User: The target is a bacterial response regulatory domain-containing protein.

Target sequence: MPLFNVMVIDDEIDFMETIVNRLQKRNLKAVGVGSGEEALKLIDQESFDVILLDIKMPGGMDGIETLREIKRRQPLAEVILLTGHASVETSIEGMKLGAFDYLLKPMKFEEVLIKMAAAFEKKALHEGKICGAKIQELRRPGDR

Starting minibinder: MSFEEQMRALQENFERAMRVTEEDMFEELRENRRAARRGERPEGAGNMSPEEYAAAIKQEAKDVKKGLPVLYAAAFRVLIKLHNQ

The two are predicted to dock like this:
């Protein structure tokens, strides 16, 4: 059974930790980071199913740049943008760059769960198709 | 793990998540009452009165109980589809 592996990327640490804690209490694998740079280090080390990404992060790597790098490194990971009223236009740009959807802050945890469900289902079914095609195309003993 | 075992495990995980949500709500409500008796504010209450915070605790549990079935329905659909391939 595939596990929900979730990353939350938001420089508002208290908000990010609240979301992660709520997910972990419900037996979902979740980790939080405060920057795009930290997120990419984790992306290089493990696969994620769903990523919640704050589009408006001050400092170095912004949310659009982070989204672009996530999709380059893990194209099957589904990204849900977290946006405030002032960054809706930027979230529309993110949708054009391959984000799965967005959520407007402040949001109910119910809305987070519903969007995650849709994102997970899309990712899991797409990944199943790819694995099936690879098995049919290639049969080798080192397939362990 | 057989398909039947995977379906059972997923159902058990769903039921546990629902129970944890309700148990956490009652525990948080209890701590809110205890803190109010001591003239204290629980972590997370901010500027809310004890009554306002109790309502927020209940609303969060209600929201989670609406969202969890949606999440697990998606997981069941994925499991069933992959089994039928």
């Amino acid at each position: 059974m595939p596990l929900f592996n979730v990353m939350v990327i938001d420089d508002e640490i208290d908000f990010m930790e609240t979301i992660v804690n709520r997910l972990q209490k419900r037996n979902l694998k979740a980790v939080g980071v405060g920057s795009g740079e930290e997120a990419l280090k984790l992306i290089d080390q493990e696969s994620f199913d769903v990523i919640l990404l704050d589009i408006k992060m001050p400092g170095g790597m912004d949310g659009i740049e982070t989204l672009r790098e996530i999709k380059r490194r893990q194209p099957l990971a589904e990204v849900i943008l977290l946006t405030g009223h002032a960054s809706v236009e930027t979230s529309i740009e993110g949708m054009k760059l391959g984000a799965f959807d967005y959520l407007l802050k402040p949001m109910k945890f119910e809305e987070v769960l519903i969007k995650m469900a849709a994102a997970f289902e899309k990712k899991a079914l797409h990944e199943g198709k790819i694995c099936g095609a690879k098995i049919q195309e290639l049969r080798r003993p080192g397939d362990r | 793990m057989s398909f039947e075992e995977q379906m059972r495990a997923l159902q058990e995980n769903f039921e546990r998540a629902m129970r944890v949500t309700e148990e956490d709500m009652f525990e948080e409500l209890r701590e809110n009452r205890r803190a109010a008796r001591r003239g204290e504010r629980p972590e997370g209450a901010g500027n809310m009165s004890p009554e306002e915070y109790a309502a927020a605790i209940k609303q969060e549990a209600k929201d989670v109980k609406k969202g969890l079935p949606v999440l697990y329905a998606a997981a069941f659909r994925v499991l069933i589809k992959l089994h039928n391939q």

All structures and outcomes here are computed predictions, not laboratory measurements.

The first step is E60M with Y72R. In the binder's second helix, Glu60 forms a salt bridge with target Arg22, and Tyr72 grazes target Arg26. Quick sanity check on the pair: gain, loss, or wash?

Reply: A large predicted loss, so the starting design stays. No reliable bound arrangement emerges. Met60 cannot form the salt bridge, and Arg72 brings a positive charge near target Arg26, so either mutation could be responsible.

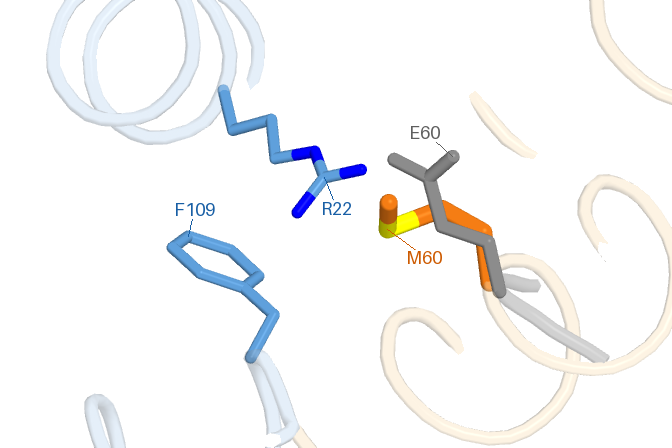
E60M overlaid on the earlier pose, with the old side chain gray, the new one orange, and target Arg22 and Phe109 blue. Only one of the repeated predictions is pictured each time, with dashes for its possible hydrogen bonds; some don't hold up in repeat predictions, and the text doesn't count them.

User: Next come Q6R and K81R. Binder Gln6, in the first helix, has no steady contact, while Lys81, in the second, rests on target Leu125. Is binding better after these, or not?

Reply: Better, yes, as predicted, and both carry forward. Arg6 brushes target Met1, and Arg81 lightly touches target Ala124 and Leu125. Binder Asp24 gains a salt bridge with target Arg26, while binder Lys66 stops packing against target Glu110. The benefit may be indirect, and neither mutation can be credited alone.

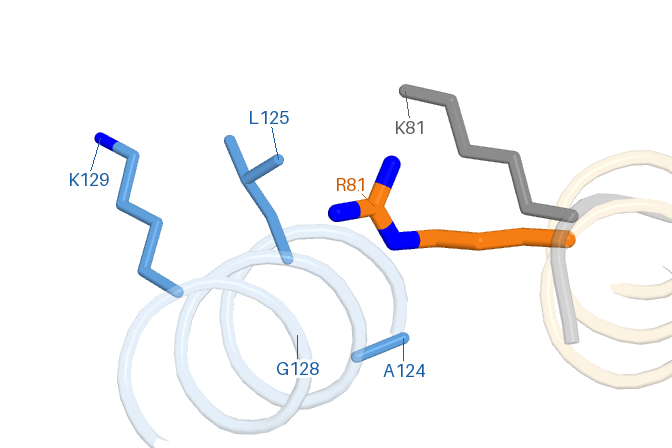
K81R, with the old binder overlaid on the new pose, beside target Ala124, Leu125, Gly128 and Lys129.

User: In the binder's second helix, Gly67 skims target Glu110, Leu113 and Ile114, and Ala74 sits against target Ala117. Suppose someone swaps in G67F and A74K. Would that be an upgrade for binding?

Reply: No, a steep predicted downgrade from the best design so far, with no dependable model of the complex. Both mutations put large side chains where small ones face a target helix, so either may hold the surfaces apart.

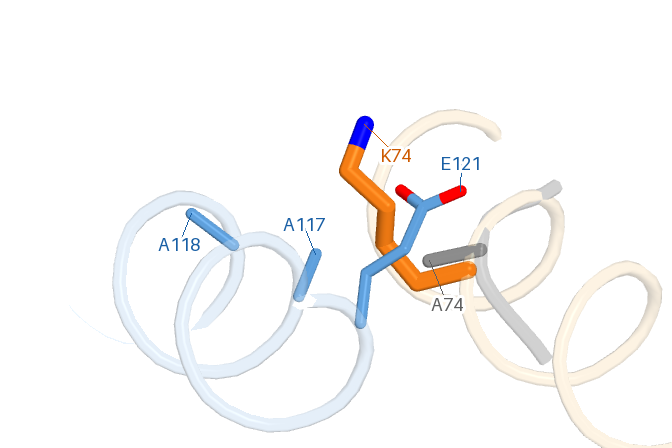
A74K overlaid on the earlier pose, with target Ala117, Ala118 and Glu121.

User: Asp24, in the binder's first helix, forms salt bridges with target Lys25 and Arg26. Quick check on D24F: gain, loss, or wash?

Reply: A heavy loss in predicted binding, and the binder's placement becomes uncertain. Phenylalanine is bulky and uncharged, so this single mutation suggests that the target's basic patch needs an acidic partner here.

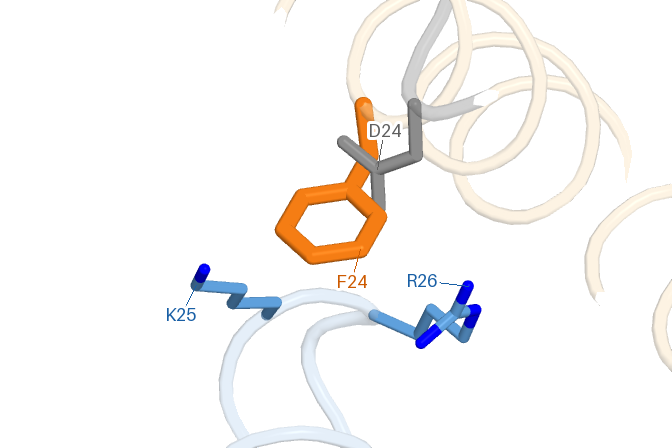
D24F beside target Lys25 and Arg26.

User: Binder Arg6 only just reaches target Met1. Is binding better after R6L, or not?

Reply: Not better. It's predicted to be worse, so Arg6 stays. Leu6 has no steady contact, and target Arg26 loses both its salt bridge with binder Asp24 and the hydrogen bond from binder Tyr72 to its backbone. Position 6 seems to matter, though its own faint contact doesn't explain why.

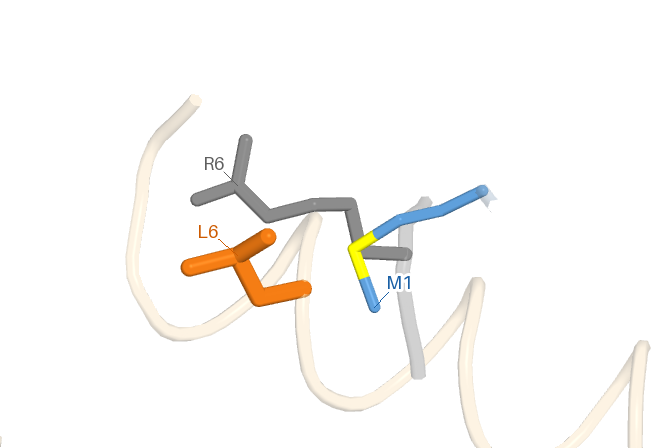
R6L beside target Met1.

User: Leu82, near the end of the binder's second helix, has no consistent target partner. Would swapping in L82R be an upgrade?

Reply: Yes, a predicted upgrade, and it joins the best design so far. Arg82 forms a salt bridge with target Glu127, although it also lies near the like-charged target Lys123, and binder Val70 loses its packing on target Ile114. The long, positive side chain probably helps by extending the interface to an acid that leucine cannot pair with.

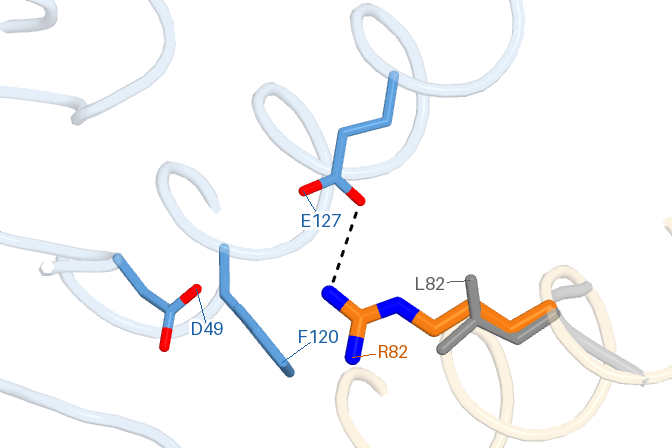
L82R with target Asp49, Phe120 and Glu127.

User: Binder Asp63, in the second helix, forms a salt bridge with target Lys108 but also presses against target Glu110, a like charge. D63I: gain, loss, or wash?

Reply: A large computed loss. Ile63 packs against both target residues, but the salt bridge is gone. Target Arg26 also trades its contact with binder Val20 for one with binder Leu68. Pairing with Lys108 is apparently worth more than relief from the nearby negative charge.

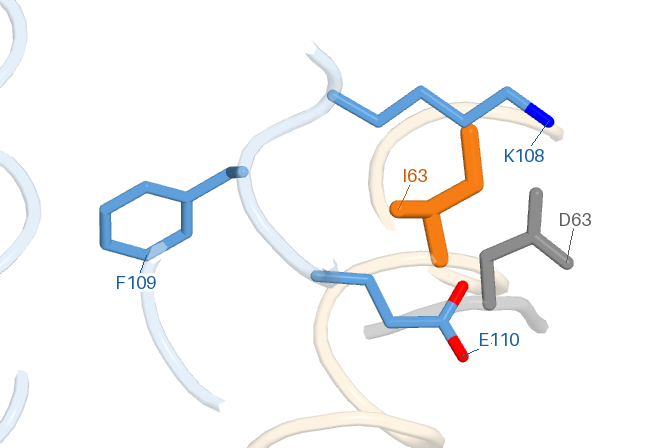
D63I with target Lys108, Phe109 and Glu110.

User: Back to binder Asp24, which pairs with target Lys25 and Arg26. Is binding better after D24E, or not?

Reply: Better, yes, in the predictions, and Glu24 is kept. Both salt bridges remain, and binder Val70 settles against target Ile114 again. Glutamate carries the same charge one carbon farther out, which may let it meet the basic side chains more comfortably.

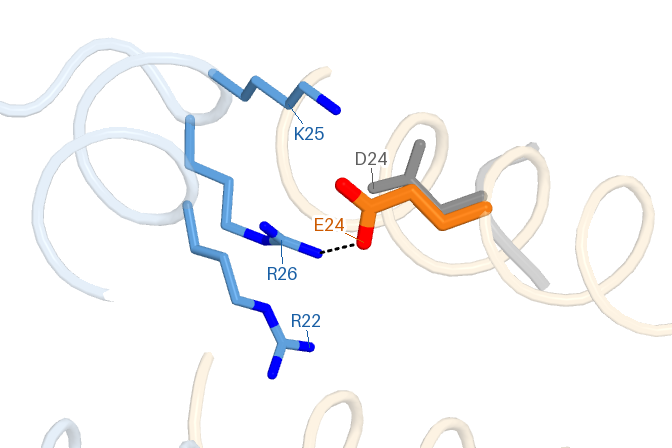
D24E with target Arg22, Lys25 and Arg26.

User: Along the binder's second helix, Lys66 grazes target Glu110 and Ala75 lies against target Leu3. Suppose someone swaps in K66R and A75G. An upgrade?

Reply: No, a major predicted downgrade, without a trustworthy bound structure. Glycine removes the methyl group that meets Leu3 and tends to destabilize helices. That makes it a plausible cause, but its effect can't be separated from that of K66R.

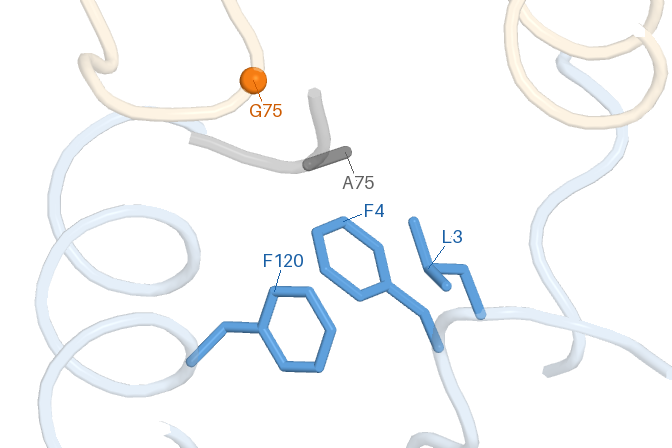
A75G overlaid on the earlier pose, with target Leu3, Phe4 and Phe120.

User: Binder Leu71, in the second helix, nestles among target Phe4, Leu28, Met116 and Ala117. Quick sanity check on L71M: gain, loss, or wash?

Reply: A predicted wash, so Leu71 stays. Met71 keeps those partners and adds target Leu113. Other contacts shift both ways: binder Tyr72 gains packing on target Leu28, for example, while binder Val20 leaves target Arg26. This hydrophobic patch seems to accept either similarly sized nonpolar side chain.

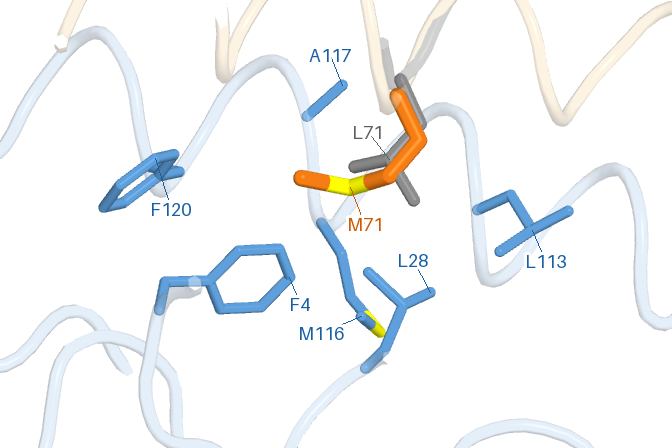
L71M among target Phe4, Leu28, Leu113, Met116, Ala117 and Phe120.

User: Binder Glu24 bridges to target Lys25 and Arg26, and binder Arg81 now rests on target Leu125. Is binding better after E24P with R81L, or not?

Reply: Not better. It's predicted to be far worse. Leu81 packs against target Ala124 and Leu125, but Pro24 has no lasting contact, and among other shifts binder Asp63 loses its salt bridge with target Lys108. Proline removes the acid and can distort a helix. That reading fits the D24F result, though R81L may contribute.

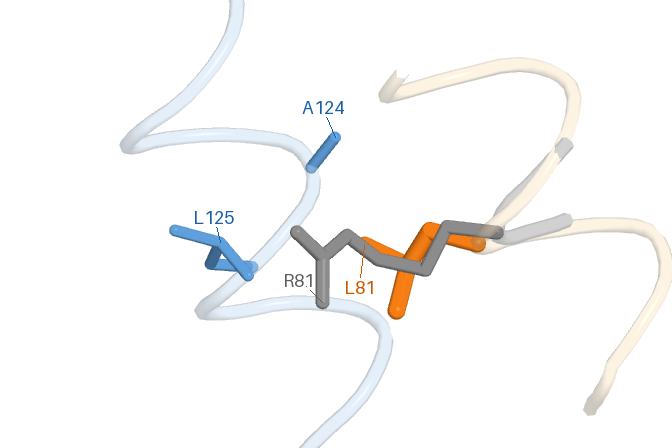
R81L beside target Ala124 and Leu125.

User: In the binder's second helix, Val70 contacts target Ile114 and Ala74 contacts target Ala117. Would V70N with A74D be an upgrade?

Reply: No, a severe predicted downgrade, and no convincing complex forms in the model. Both mutations put polar groups against nonpolar side chains, where shedding water is likely costly. Asp74 may also be repelled by target Glu121.

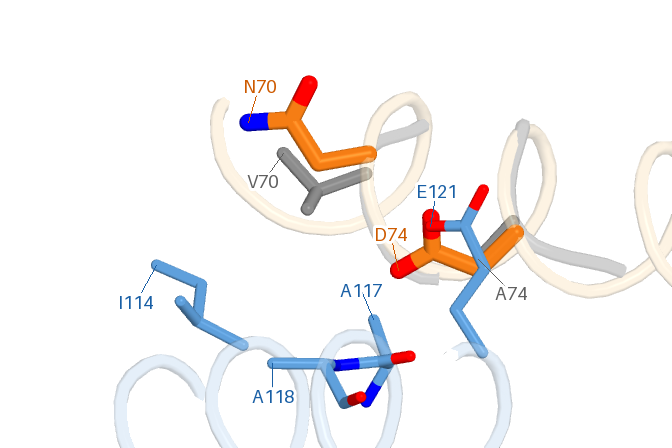
A74D and V70N overlaid on the earlier pose, with target Ile114, Ala117, Ala118 and Glu121.

User: Binder Leu68, on the same helix, leans on target Leu113. Quick check on L68Y: gain, loss, or wash?

Reply: A large loss, as computed. Tyr68 hydrogen-bonds to target Arg26 and packs against it, Phe109 and Leu113. However, binder Leu71 loses target Leu28, and binder Asn13 and Tyr72 lose their hydrogen bonds to target Asn27 and the Arg26 backbone. The larger ring probably makes its contacts at its neighbors' expense.

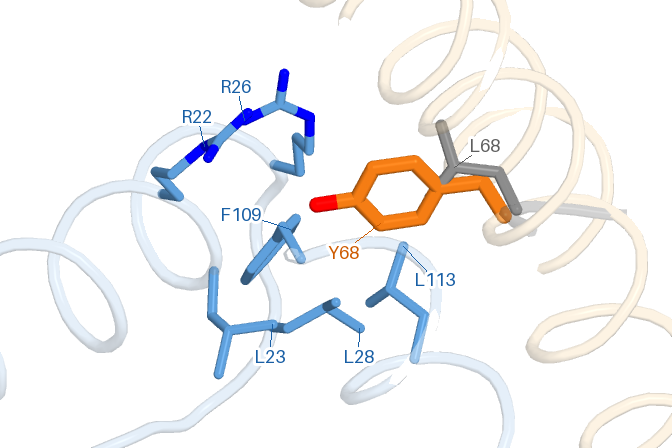
L68Y with target Arg22, Leu23, Arg26, Leu28, Phe109 and Leu113.

User: Val20, in the binder's first helix, lies against target Arg26. Is binding better after V20A, or not?

Reply: No, it's expected to be worse. Ala20 only brushes target Lys25. Binder Leu68 picks up contact with target Arg26, and binder Ala74 with target Glu121, but these apparently don't compensate. Alanine is likely too short to support the arginine side chain as valine does.

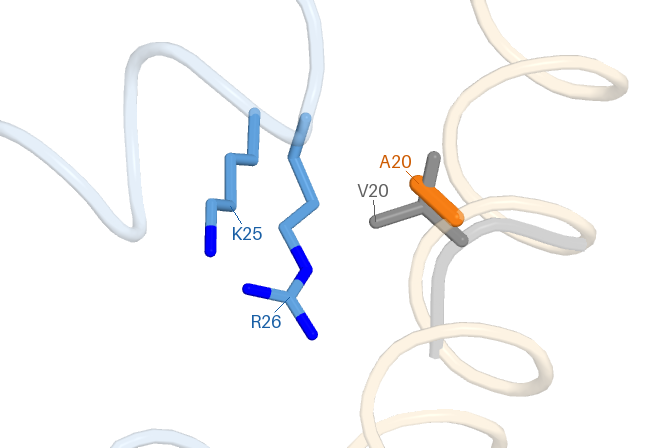
V20A beside target Lys25 and Arg26.

User: Binder Val64, in the second helix, sits on target Phe109. Suppose someone swaps in V64Y. Would that be an upgrade?

Reply: No, a large downgrade in predicted binding. Tyr64 keeps Phe109 and reaches target Arg22 and Arg26. Some packing appears elsewhere, but binder Val20 and Arg77 lose theirs on target Arg26 and Glu121, and binder Asn13 loses its hydrogen bond to target Asn27. As at position 68, an aromatic ring may be too bulky for the surrounding fit.

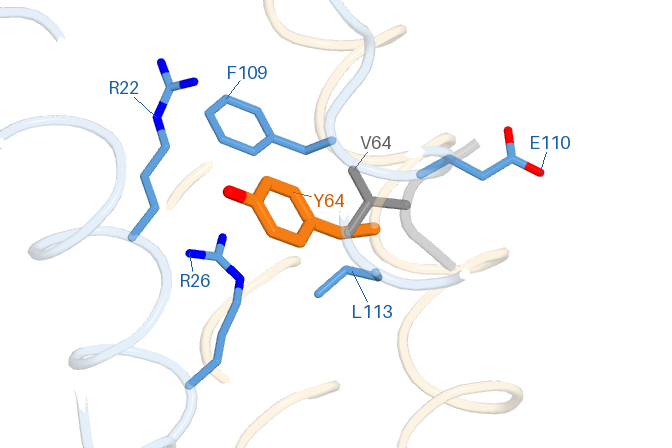
V64Y with target Arg22, Arg26, Phe109, Glu110 and Leu113.

User: Binder Glu24 pairs with target Lys25 and Arg26, while binder Leu71 contacts target Phe4, Leu28, Met116 and Ala117. E24Q with L71E: gain, loss, or wash?

Reply: A major predicted loss, leaving the binder without a well-defined position. One mutation removes charge from a basic patch's partner, and the other pushes charge into a hydrophobic patch. Either could account for the result.

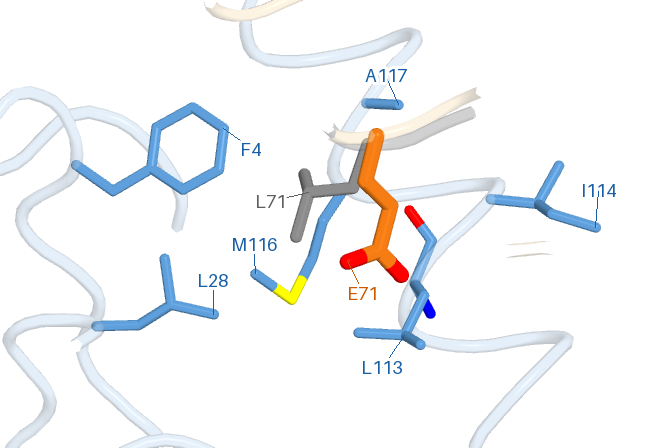
L71E overlaid on the earlier pose, with target Phe4, Leu28, Leu113, Ile114, Met116 and Ala117.

User: Binder Glu60 forms a salt bridge with target Arg22, and binder Val64 touches target Phe109. Is binding better after E60D and V64T, or not?

Reply: Better, yes, by prediction, and both enter the best design so far. Asp60 keeps the salt bridge, Thr64 keeps the packing, and binder Glu24 gains a salt bridge with target Arg22. The shorter acid may position that arginine for sharing, while threonine offers valine's shape with more polarity. Their separate contributions are unknown.

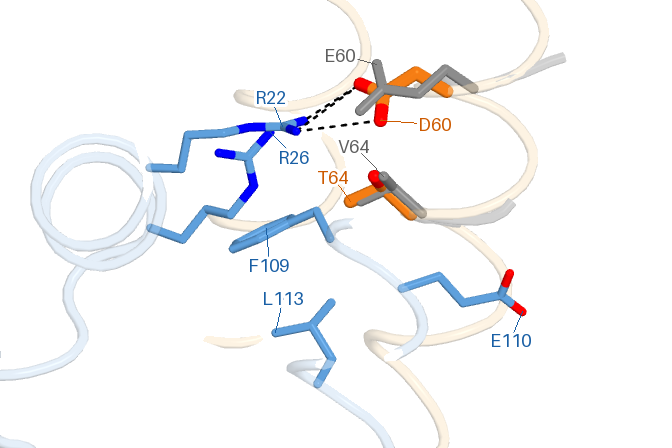
V64T and E60D with target Arg22, Arg26, Phe109, Glu110 and Leu113.

User: Binder Asp60 now pairs with target Arg22, and binder Gly67 still skims target Glu110, Leu113 and Ile114. Would D60E with G67Y be an upgrade?

Reply: No, a sharp predicted downgrade. Glu60 holds Arg22 but nears the negative target Glu110, and Tyr67 packs against target Ile114. Binder Glu24 loses its bridge to target Arg22, and binder Val20 slips off target Arg26. Since earlier designs tolerate Glu60, bulk at position 67 is the likelier problem, though it isn't tested alone.

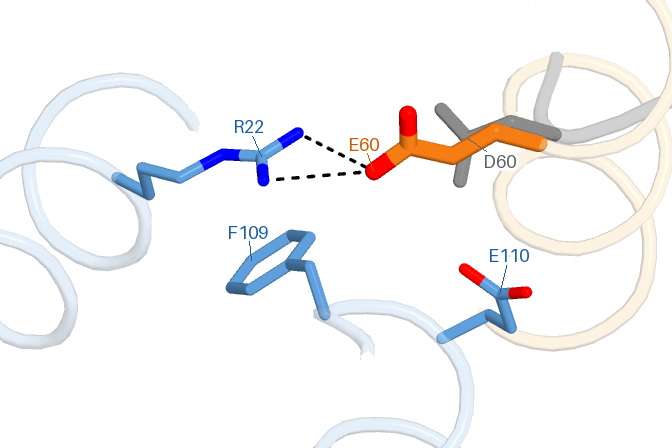
D60E, with the old binder overlaid on the new pose, beside target Arg22, Phe109 and Glu110.

User: Binder Leu10, in the first helix, touches target Leu3. Binder Asp63 pairs with target Lys108 and lies against target Glu110. Quick check on L10K with D63S: gain, loss, or wash?

Reply: A large predicted loss, with no reliable placement on the target. Lysine puts charge at a nonpolar contact, and serine gives up the same salt bridge that D63I does. Both may hurt.

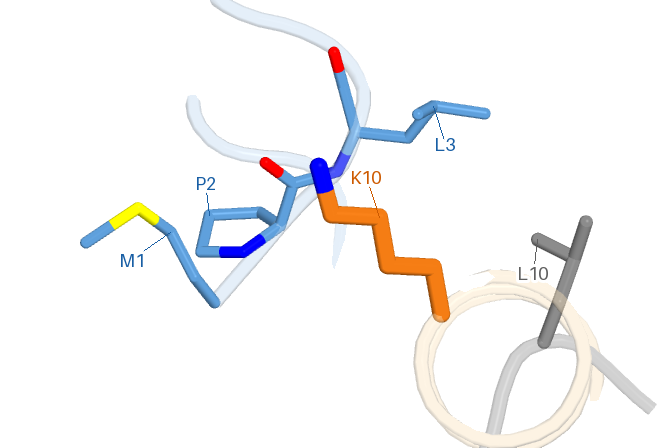
L10K overlaid on the earlier pose, with target Met1, Pro2 and Leu3.

User: Which design is best overall?

Reply: The one carrying Q6R, D24E, E60D, V64T, K81R and L82R. It is predicted to bind far better than the start, and its interface is modelled with confidence.

Final sequence: MSFEERMRALQENFERAMRVTEEEMFEELRENRRAARRGERPEGAGNMSPEEYAAAIKQDAKDTKKGLPVLYAAAFRVLIRRHNQ

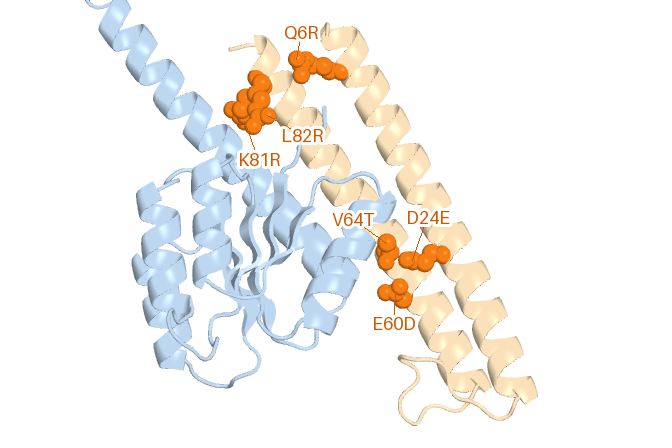
The whole final complex, with the target pale blue, the binder pale orange, and side chains that differ from the start as orange spheres.

User: What does this target want from a binder?

Reply: The predictions favor a closely fitting nonpolar center bordered by complementary charges. In the center, leucine or methionine at binder position 71 covers target Phe4, Leu28, Met116 and Ala117. Binder Leu68, Val70 and Val78 meet target Leu113, Ile114 and Phe120, respectively, and a compact side chain at 64 meets target Phe109. Small residues appear preferable at binder positions 67, 74 and 75, although that evidence comes from paired mutations. From the binder's first helix, Leu10 contacts target Leu3, Val20 supports target Arg26, and Asn13 and Thr21 add hydrogen bonds.

Around that center, the favored binder has an acid at 24, preferably glutamate, for target Arg22, Lys25 and Arg26. It also has Asp60 (alongside Thr64) for target Arg22, Asp63 for target Lys108, and Arg77 and Arg82 for target Glu121 and Glu127. Arginine beats leucine at binder position 6, for unclear reasons.

The predictions disfavor removing the acids at binder positions 24 and 63, placing tyrosine at 64 or 68, and shrinking Val20. Paired mutations also argue against aromatic rings at 67, glycine at 75, and charges at 10, 71 or 74. A side chain that touches more of the target can still lower predicted binding when its neighbors lose their contacts.